# Mutating a minibinder against Enterocin A immunity

Target, Enterocin A immunity: MSALKWFSGGKNRKKEAVRILDLLIASHAQGYNQSQHFIKVLHQYQDELQSNGTSVPLIISRINVELASVLKEGKITVTPQESDYLKQLRAVSNIRYGY

Starting minibinder: SSSDGILLVEVSGTAEKDGKTLRVRVKAEADDEEEAYSNYYLAKVIVENLVSPFEDGDPKDVKAFIKFLKEIAEKHGFEFEVEI

Predicted starting complex, target first:
Amino acid sequence: MSALKWFSGGKNRKKEAVRILDLLIASHAQGYNQSQHFIKVLHQYQDELQSNGTSVPLIISRINVELASVLKEGKITVTPQESDYLKQLRAVSNIRYGY
Amino acid sequence: SSSDGILLVEVSGTAEKDGKTLRVRVKAEADDEEEAYSNYYLAKVIVENLVSPFEDGDPKDVKAFIKFLKEIAEKHGFEFEVEI
Repeated sequence: MSALKWFSGGKNRKKEAVRILDLLIASHAQGYNQSQHFIKVLHQYQDELQSNGTSVPLIISRINVELASVLKEGKITVTPQESDYLKQLRAVSNIRYGY
Repeated sequence: SSSDGILLVEVSGTAEKDGKTLRVRVKAEADDEEEAYSNYYLAKVIVENLVSPFEDGDPKDVKAFIKFLKEIAEKHGFEFEVEI
């Protein structure tokens, strides 16, 4: 049923990344120990992704690295659900590899 | 603590496109296992996220991305080596 989102081209990859970022932002904002820096970084990259018509895999790869760096630098704790969202975001970047 | 010695973390990867081979290697030191796992995670994300842009990206964009990755690695005290 939902296989169509894999074959709508780069627009589906962009939409999937934006959707995952929305989930991350919403989940983290609900948390008791939320990091405003992390939320700000998530918003910034979501905006970049929405406004950019080029190199979507490159932008997503930059986001993945930046998020990992921010989490390490700030010693930010994420929930298991947020960790899964981060895995999904990395998978969007790597879909082209085997896909 | 220094009593446990220095742990070495190294992550590497390769990618190929159009007869060109990308090689990347990230090295980090850690004082304990917790830091080593933290360093490993970031190093792994760096390596994994270089492969996709190399295979699909504009060469100009890949070069800028490698510079970005080097800056991230340097922020965390990692060694970062890339060969094309």

Every structure and binding effect here is a computed best guess, not a measurement.

## Step 1: E48D, E55K and L69K

Problem: How is the E48D/E55K/L69K variant predicted to fare against the starting design, our first running best?

Solution: About equally, so the start stays. In the binder's second helix, Lys69 keeps leucine's contact with target Val65 and adds a hydrogen bond to target Ser61. In its first helix, Lys55 loses glutamate's salt bridge to target Arg96, and Asp48 gives up a faint contact with target Asn94. The binder shifts position, and the gains and losses appear to cancel.

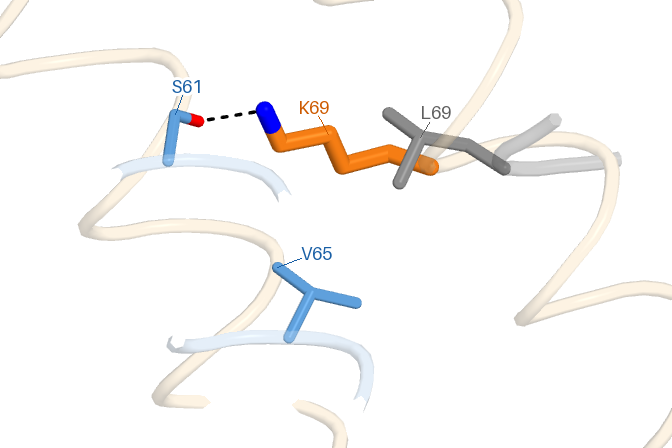
L69K, with the old side chain in gray, the new one in orange, and target Ser61 and Val65 in blue. Dashes in these pictures mark polar contacts in a single prediction; the description keeps to bonds found in a majority of the models.

## Step 2: E48S, F68D and I72K

Problem: Should E48S/F68D/I72K be considered a gain-of-binding variant?

Solution: No, it loses predicted binding and is dropped. In the binder's second helix, Phe68 lies against target Arg62, Val65 and Glu66, whereas aspartate only grazes the arginine. Binder Lys72 gains a salt bridge to target Glu66 but loses isoleucine's contacts with target Val65 and Ser69. Binder Ser48 makes no lasting contact. The new charge pair probably cannot repay the lost hydrophobic packing.

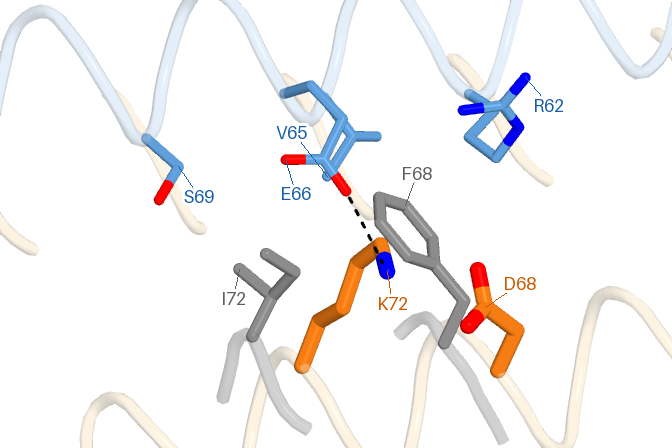
I72K and F68D, with target Arg62, Val65, Glu66 and Ser69.

## Step 3: G57L

Problem: True or false: the G57L variant is expected to bind less tightly than the running best.

Solution: False; it is predicted to bind more tightly and becomes the running best. Gly57, in a binder loop, has no stable contact, while leucine reaches target Leu58. Pairing these hydrophobic side chains seems to outweigh losing the salt bridges to target Arg96 and binder Pro53's contact with target Leu58.

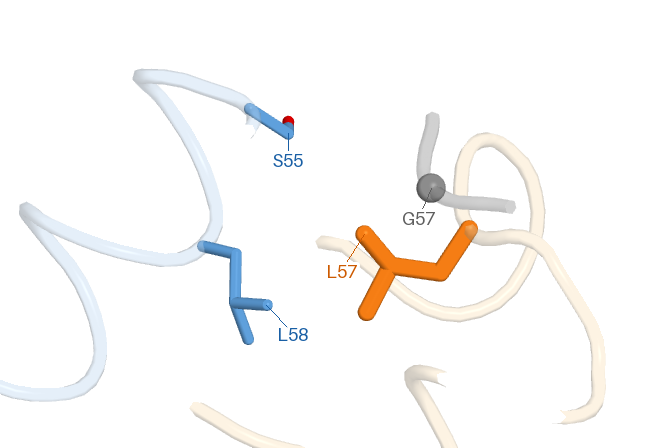
G57L, with target Ser55 and Leu58.

## Step 4: F78I

Problem: Does the F78I variant outperform the running best?

Solution: No, they perform alike in the prediction, so binder Phe78 stays. From a loop, its ring rests against target Lys72, a contact the smaller isoleucine does not hold. That contact apparently contributes little.

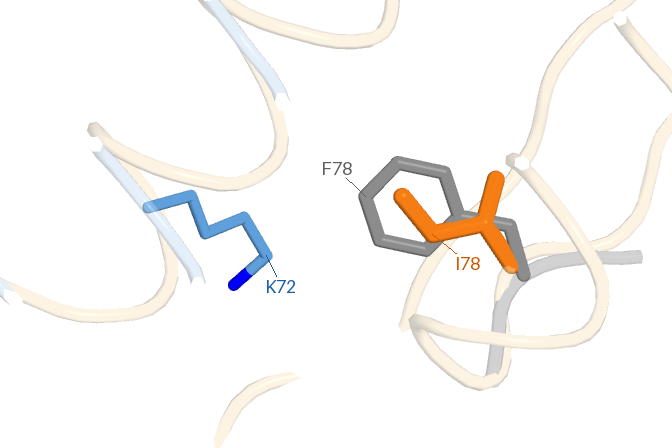
F78I, with target Lys72.

## Step 5: N49S

Problem: Does N49S compromise recognition of the target?

Solution: No, modelled recognition is essentially unaffected, and the running best stands. Asn49, in the binder's first helix, hydrogen-bonds to target Asn64 and touches target Ser61 and Val65. The shorter serine keeps only the contacts with target Ser61, including a backbone hydrogen bond, suggesting that asparagine's extra reach is worth little.

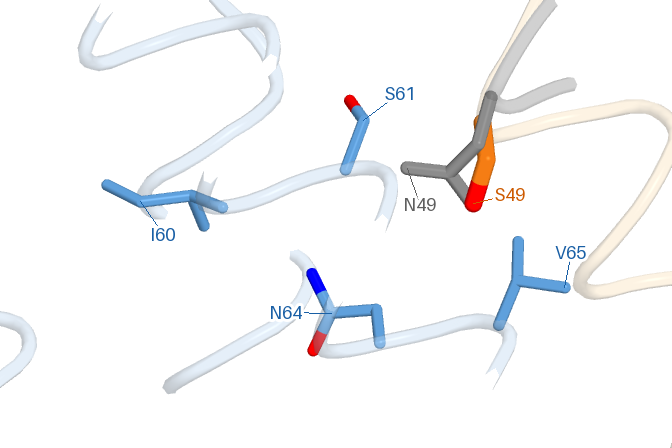
N49S, with target Ile60, Ser61, Asn64 and Val65.

## Step 6: F68L

Problem: Is F68L predicted to strengthen or weaken binding?

Solution: Neither; predicted binding stays about the same, and binder Phe68 remains. Leucine loses the ring's contact with target Val65 but still leans on target Arg62. A smaller hydrophobic side chain may be enough here.

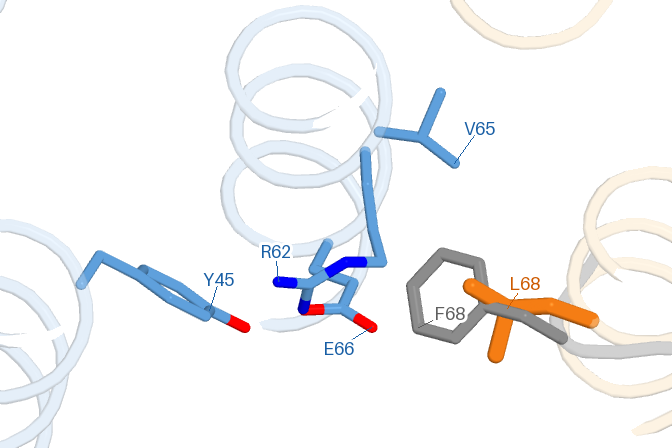
F68L, with target Tyr45, Arg62, Val65 and Glu66.

## Step 7: H76F

Problem: How does the H76F variant compare with the running best?

Solution: It is predicted to fare about equally and is not kept. His76, in the binder's second helix, sits against target Ser69, Lys72 and Glu73. Phenylalanine fills the same space but cannot make histidine's hydrogen bond to the serine. New hydrogen bonds from binder Asn49 and Ser52 to target Ser93 may compensate.

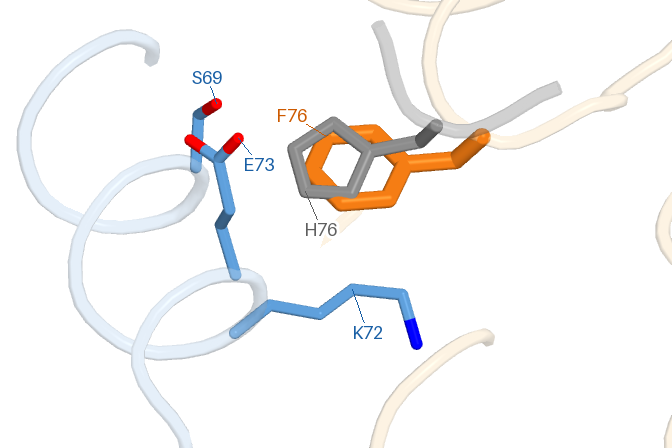
H76F, with target Ser69, Lys72 and Glu73.

## Step 8: N39Q, L42V and F68M

Problem: Is N39Q/L42V/F68M a gain-of-binding variant?

Solution: No, it suffers a large loss of predicted binding and is discarded. In the running best's first helix, Asn39 hydrogen-bonds to target Lys72, and Leu42 nestles among target Ala68, Ser69 and Lys72. Binder Phe68 covers target Arg62 and Val65. The variant cannot be placed reliably on the target, so its contacts are unknown. Disturbing both helices together may be too much.

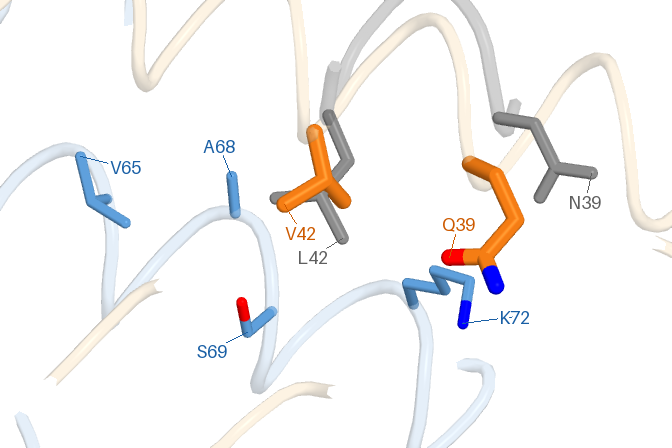
L42V and N39Q, with target Val65, Ala68, Ser69 and Lys72.

## Step 9: N49K, P53L and F78W

Problem: True or false: the N49K/P53L/F78W variant has weaker computed binding than the running best.

Solution: False; predicted binding is roughly equal, and nothing carries forward. Binder Lys49 hydrogen-bonds to target Ser93 instead of Ser61 and Asn64. Late in the binder's first helix, Leu53 meets target Pro57, Leu58 and Ser61, where proline only brushes the serine. Binder Trp78 preserves the contact with target Lys72. Contacts lost elsewhere, with target Ala68 and Glu73, may offset the added packing.

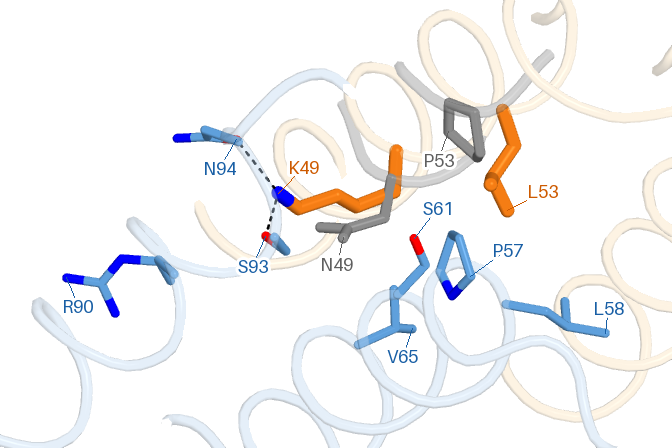
N49K and P53L, with target Pro57, Leu58, Ser61, Val65, Arg90, Ser93 and Asn94.

## Step 10: N39D, Y41F and L42Y

Problem: Does the N39D/Y41F/L42Y variant outperform the running best?

Solution: No, it is predicted to underperform and is set aside. Binder Asp39 turns a hydrogen bond with target Lys72 into a salt bridge, and binder Tyr42 adds packing and a hydrogen bond to the backbone of target Val65. Between them, Phe41 lacks tyrosine's hydroxyl and loses its hydrogen bond to target Arg90, along with its contact with target Ala68. That loss or the extra bulk at binder position 42 could be responsible, but these mutations are not tested separately.

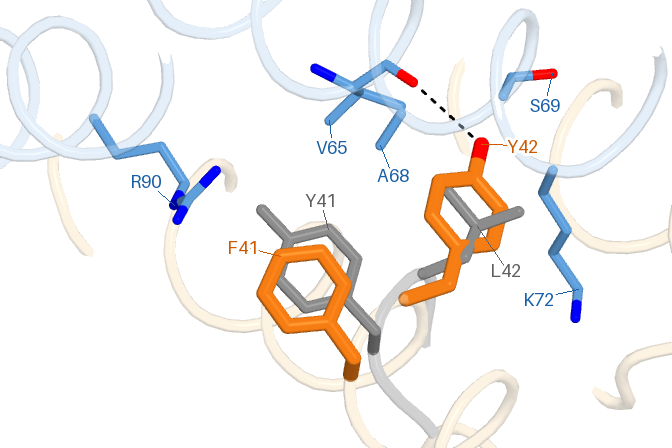
L42Y and Y41F, with target Val65, Ala68, Ser69, Lys72 and Arg90.

## Step 11: L42V

Problem: Does L42V alone compromise recognition?

Solution: No, predicted recognition holds about steady, and binder Leu42 stays. Valine loses touch with target Ser69 but still offers a hydrophobic surface to target Ala68 and Lys72. The large loss in step 8 therefore seems to require N39Q, F68M or some combination of that step's mutations.

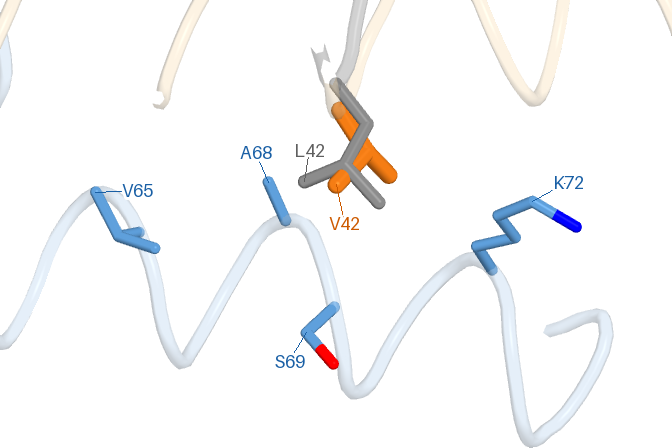
L42V, with target Val65, Ala68, Ser69 and Lys72.

## Step 12: P53T, L69F and F78Q

Problem: Is P53T/L69F/F78Q expected to strengthen or weaken binding?

Solution: Neither; computed binding is about level, so the running best is unchanged. Binder Thr53 gains a hydrogen bond to target Ser61 and contact with target Leu58. Binder Phe69 reaches target Ser61 as well as Val65, while binder Gln78 only skims target Lys72. Binder Asp61, Phe68 and Ile72 each shed contact, so the packing looks redistributed rather than improved.

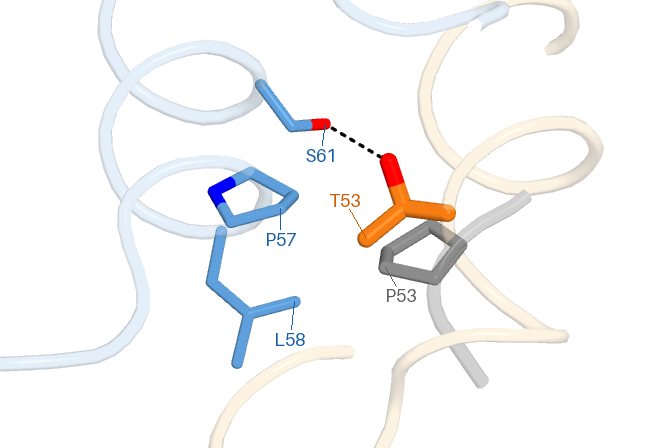
P53T, with target Pro57, Leu58 and Ser61.

## Step 13: L42P

Problem: How does the L42P variant fare against the running best?

Solution: It fares far worse in the prediction and is rejected. Leucine's contacts with target Ala68, Ser69 and Lys72 vanish, the binder moves, and hydrogen bonds to target Lys72 and Ser61 break. Proline cannot donate the backbone hydrogen bond that a helix relies on. Since the similarly sized valine is tolerated, a distorted first helix is the likely cause.

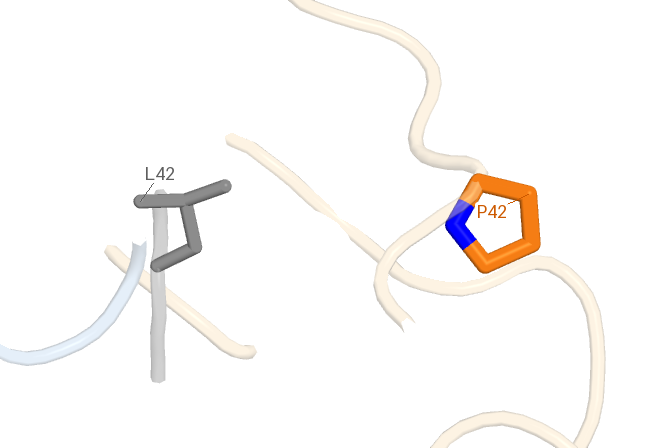
L42P, with the previous binder overlaid on the new pose and no target residues drawn.

## Step 14: F65P, F68Q and L69D

Problem: Should F65P/F68Q/L69D count as a gain-of-binding variant?

Solution: No, it loses modelled binding and is not adopted. In the binder's second helix, Phe65 spans target Leu58, Ser61 and Arg62, but proline reaches only the leucine. Binder Gln68 keeps target Arg62 but lets go of target Val65, which binder Asp69 now hardly reaches. Polar groups probably suit this hydrophobic spot poorly, and proline may also strain the helix.

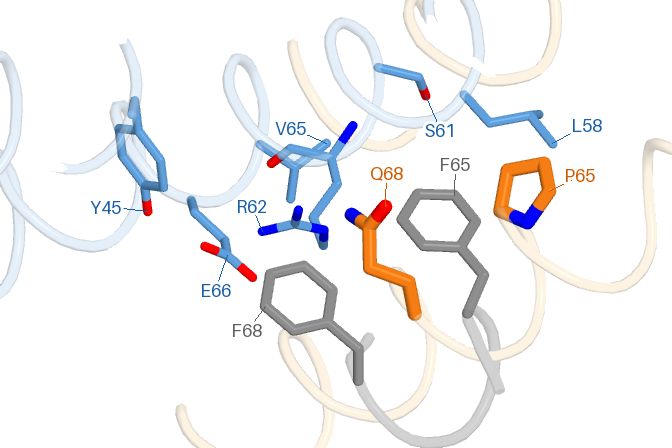
F68Q and F65P, with target Tyr45, Leu58, Ser61, Arg62, Val65 and Glu66.

## Step 15: N49Q

Problem: True or false: the N49Q variant is predicted to bind less tightly than the running best.

Solution: False; predicted binding is tighter, and N49Q joins G57L in the running best. Glutamine carries the same amide as asparagine, one carbon farther out. It keeps the existing contacts and adds hydrogen bonds to target Ser61, Ser93 and the backbone of Arg90. Serine brings no gain here, nor does lysine alongside other mutations, so this polar site seems to reward reach combined with an amide that both donates and accepts hydrogen bonds.

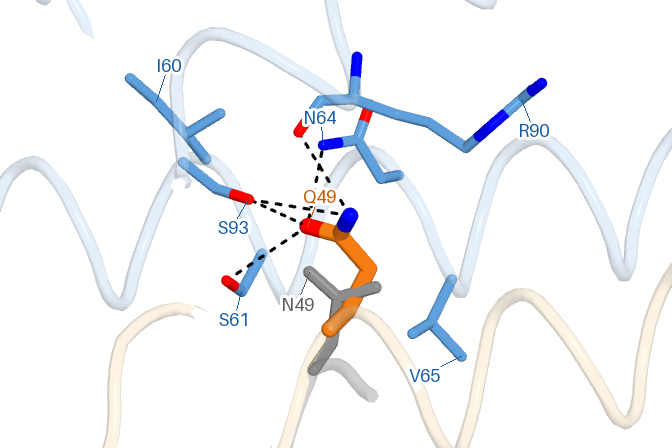
N49Q, with target Ile60, Ser61, Asn64, Val65, Arg90 and Ser93.

## Step 16: S38E, I46M and D58S

Problem: Does the S38E/I46M/D58S variant outperform the running best?

Solution: Yes, it is predicted to, and all three mutations carry forward. In the binder's first helix, Ser38 only grazes target Lys72, whereas glutamate lies along it and forms a salt bridge with target Lys75. Binder Met46 settles against target Val65, which isoleucine scarcely reaches. Binder loop position 58 has no lasting contact before or after. Charge pairing and hydrophobic packing are both plausible contributors, though neither is isolated.

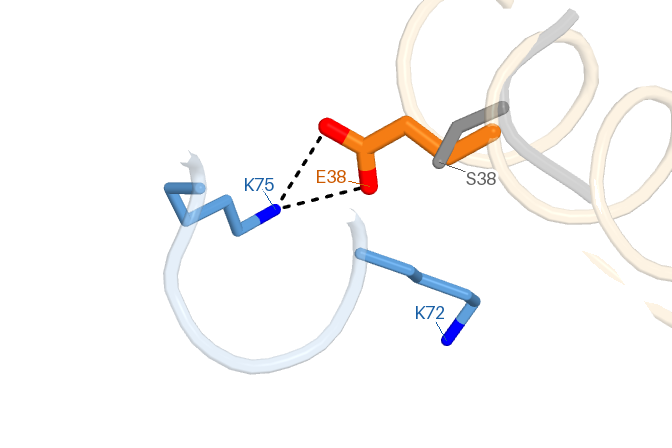
S38E, with target Lys72 and Lys75.

## Step 17: L57E

Problem: Does L57E compromise recognition of the target?

Solution: Yes, predicted recognition suffers, so binder Leu57 stays. It now rests on target Pro57 and Leu58. Glutamate keeps the latter contact and hydrogen-bonds to target Ser55, but loses the proline, while binder Asp56 loses a salt bridge to target Arg13. Together with step 3, this suggests that the loop benefits from a hydrophobic side chain here.

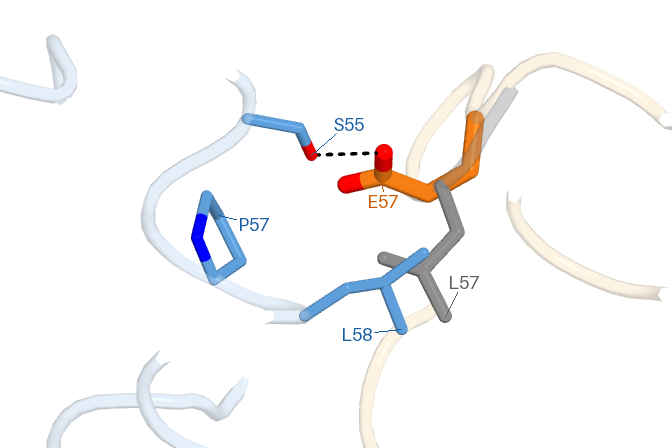
L57E, with target Ser55, Pro57 and Leu58.

## Step 18: H76N

Problem: Is H76N predicted to strengthen or weaken binding?

Solution: Neither; expected binding is about the same, and binder His76 is retained. Asparagine keeps a hydrogen bond to target Lys72 but gives up the one to target Ser69 and all of the ring's packing. As phenylalanine is also tolerated, this position appears forgiving.

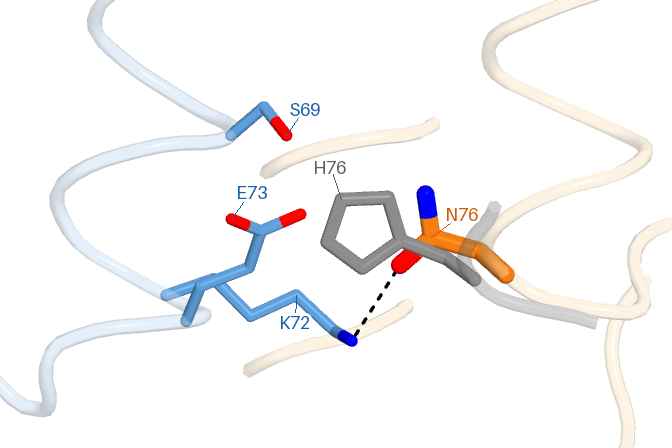
H76N, with target Ser69, Lys72 and Glu73.

## The final design: S38E, I46M, N49Q, G57L and D58S

The overall best is the design from step 16: SSSDGILLVEVSGTAEKDGKTLRVRVKAEADDEEEAYENYYLAKVMVEQLVSPFEDLSPKDVKAFIKFLKEIAEKHGFEFEVEI

It is predicted to bind far better than the start, with a confidently modelled interface.

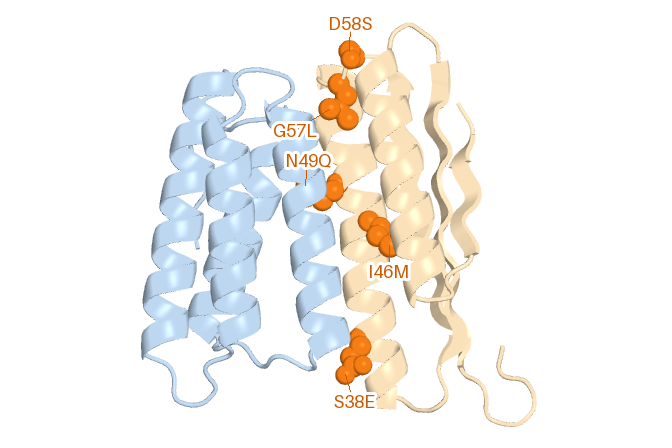
The final complex, with the target in pale blue, the binder in pale orange and the side chains that differ from the start as orange spheres.

## What this target wants from a binder

The predictions favor hydrophobic cover over target Pro57, Leu58, Val65 and Ala68. The binder supplies it through Leu42, Val45 and Met46 in its first helix, Leu57 in the loop, and Phe65, Phe68, Leu69 and Ile72 in its second helix. Smaller hydrophobic residues are individually tolerated at binder positions 42 and 68.

Beside that patch, they favor glutamine at binder position 49, hydrogen-bonding to target Ser61, Asn64, Arg90 and Ser93. Binder Glu38 facing target Lys75 and binder Tyr41 facing target Arg90 also look useful, though the evidence comes from combined mutations. Binder positions 76 and 78 are permissive.

The predictions argue against proline at binder position 42, glycine or glutamate at 57, and replacing several of the second helix's hydrophobic residues with polar ones at once, even when that buys a new salt bridge.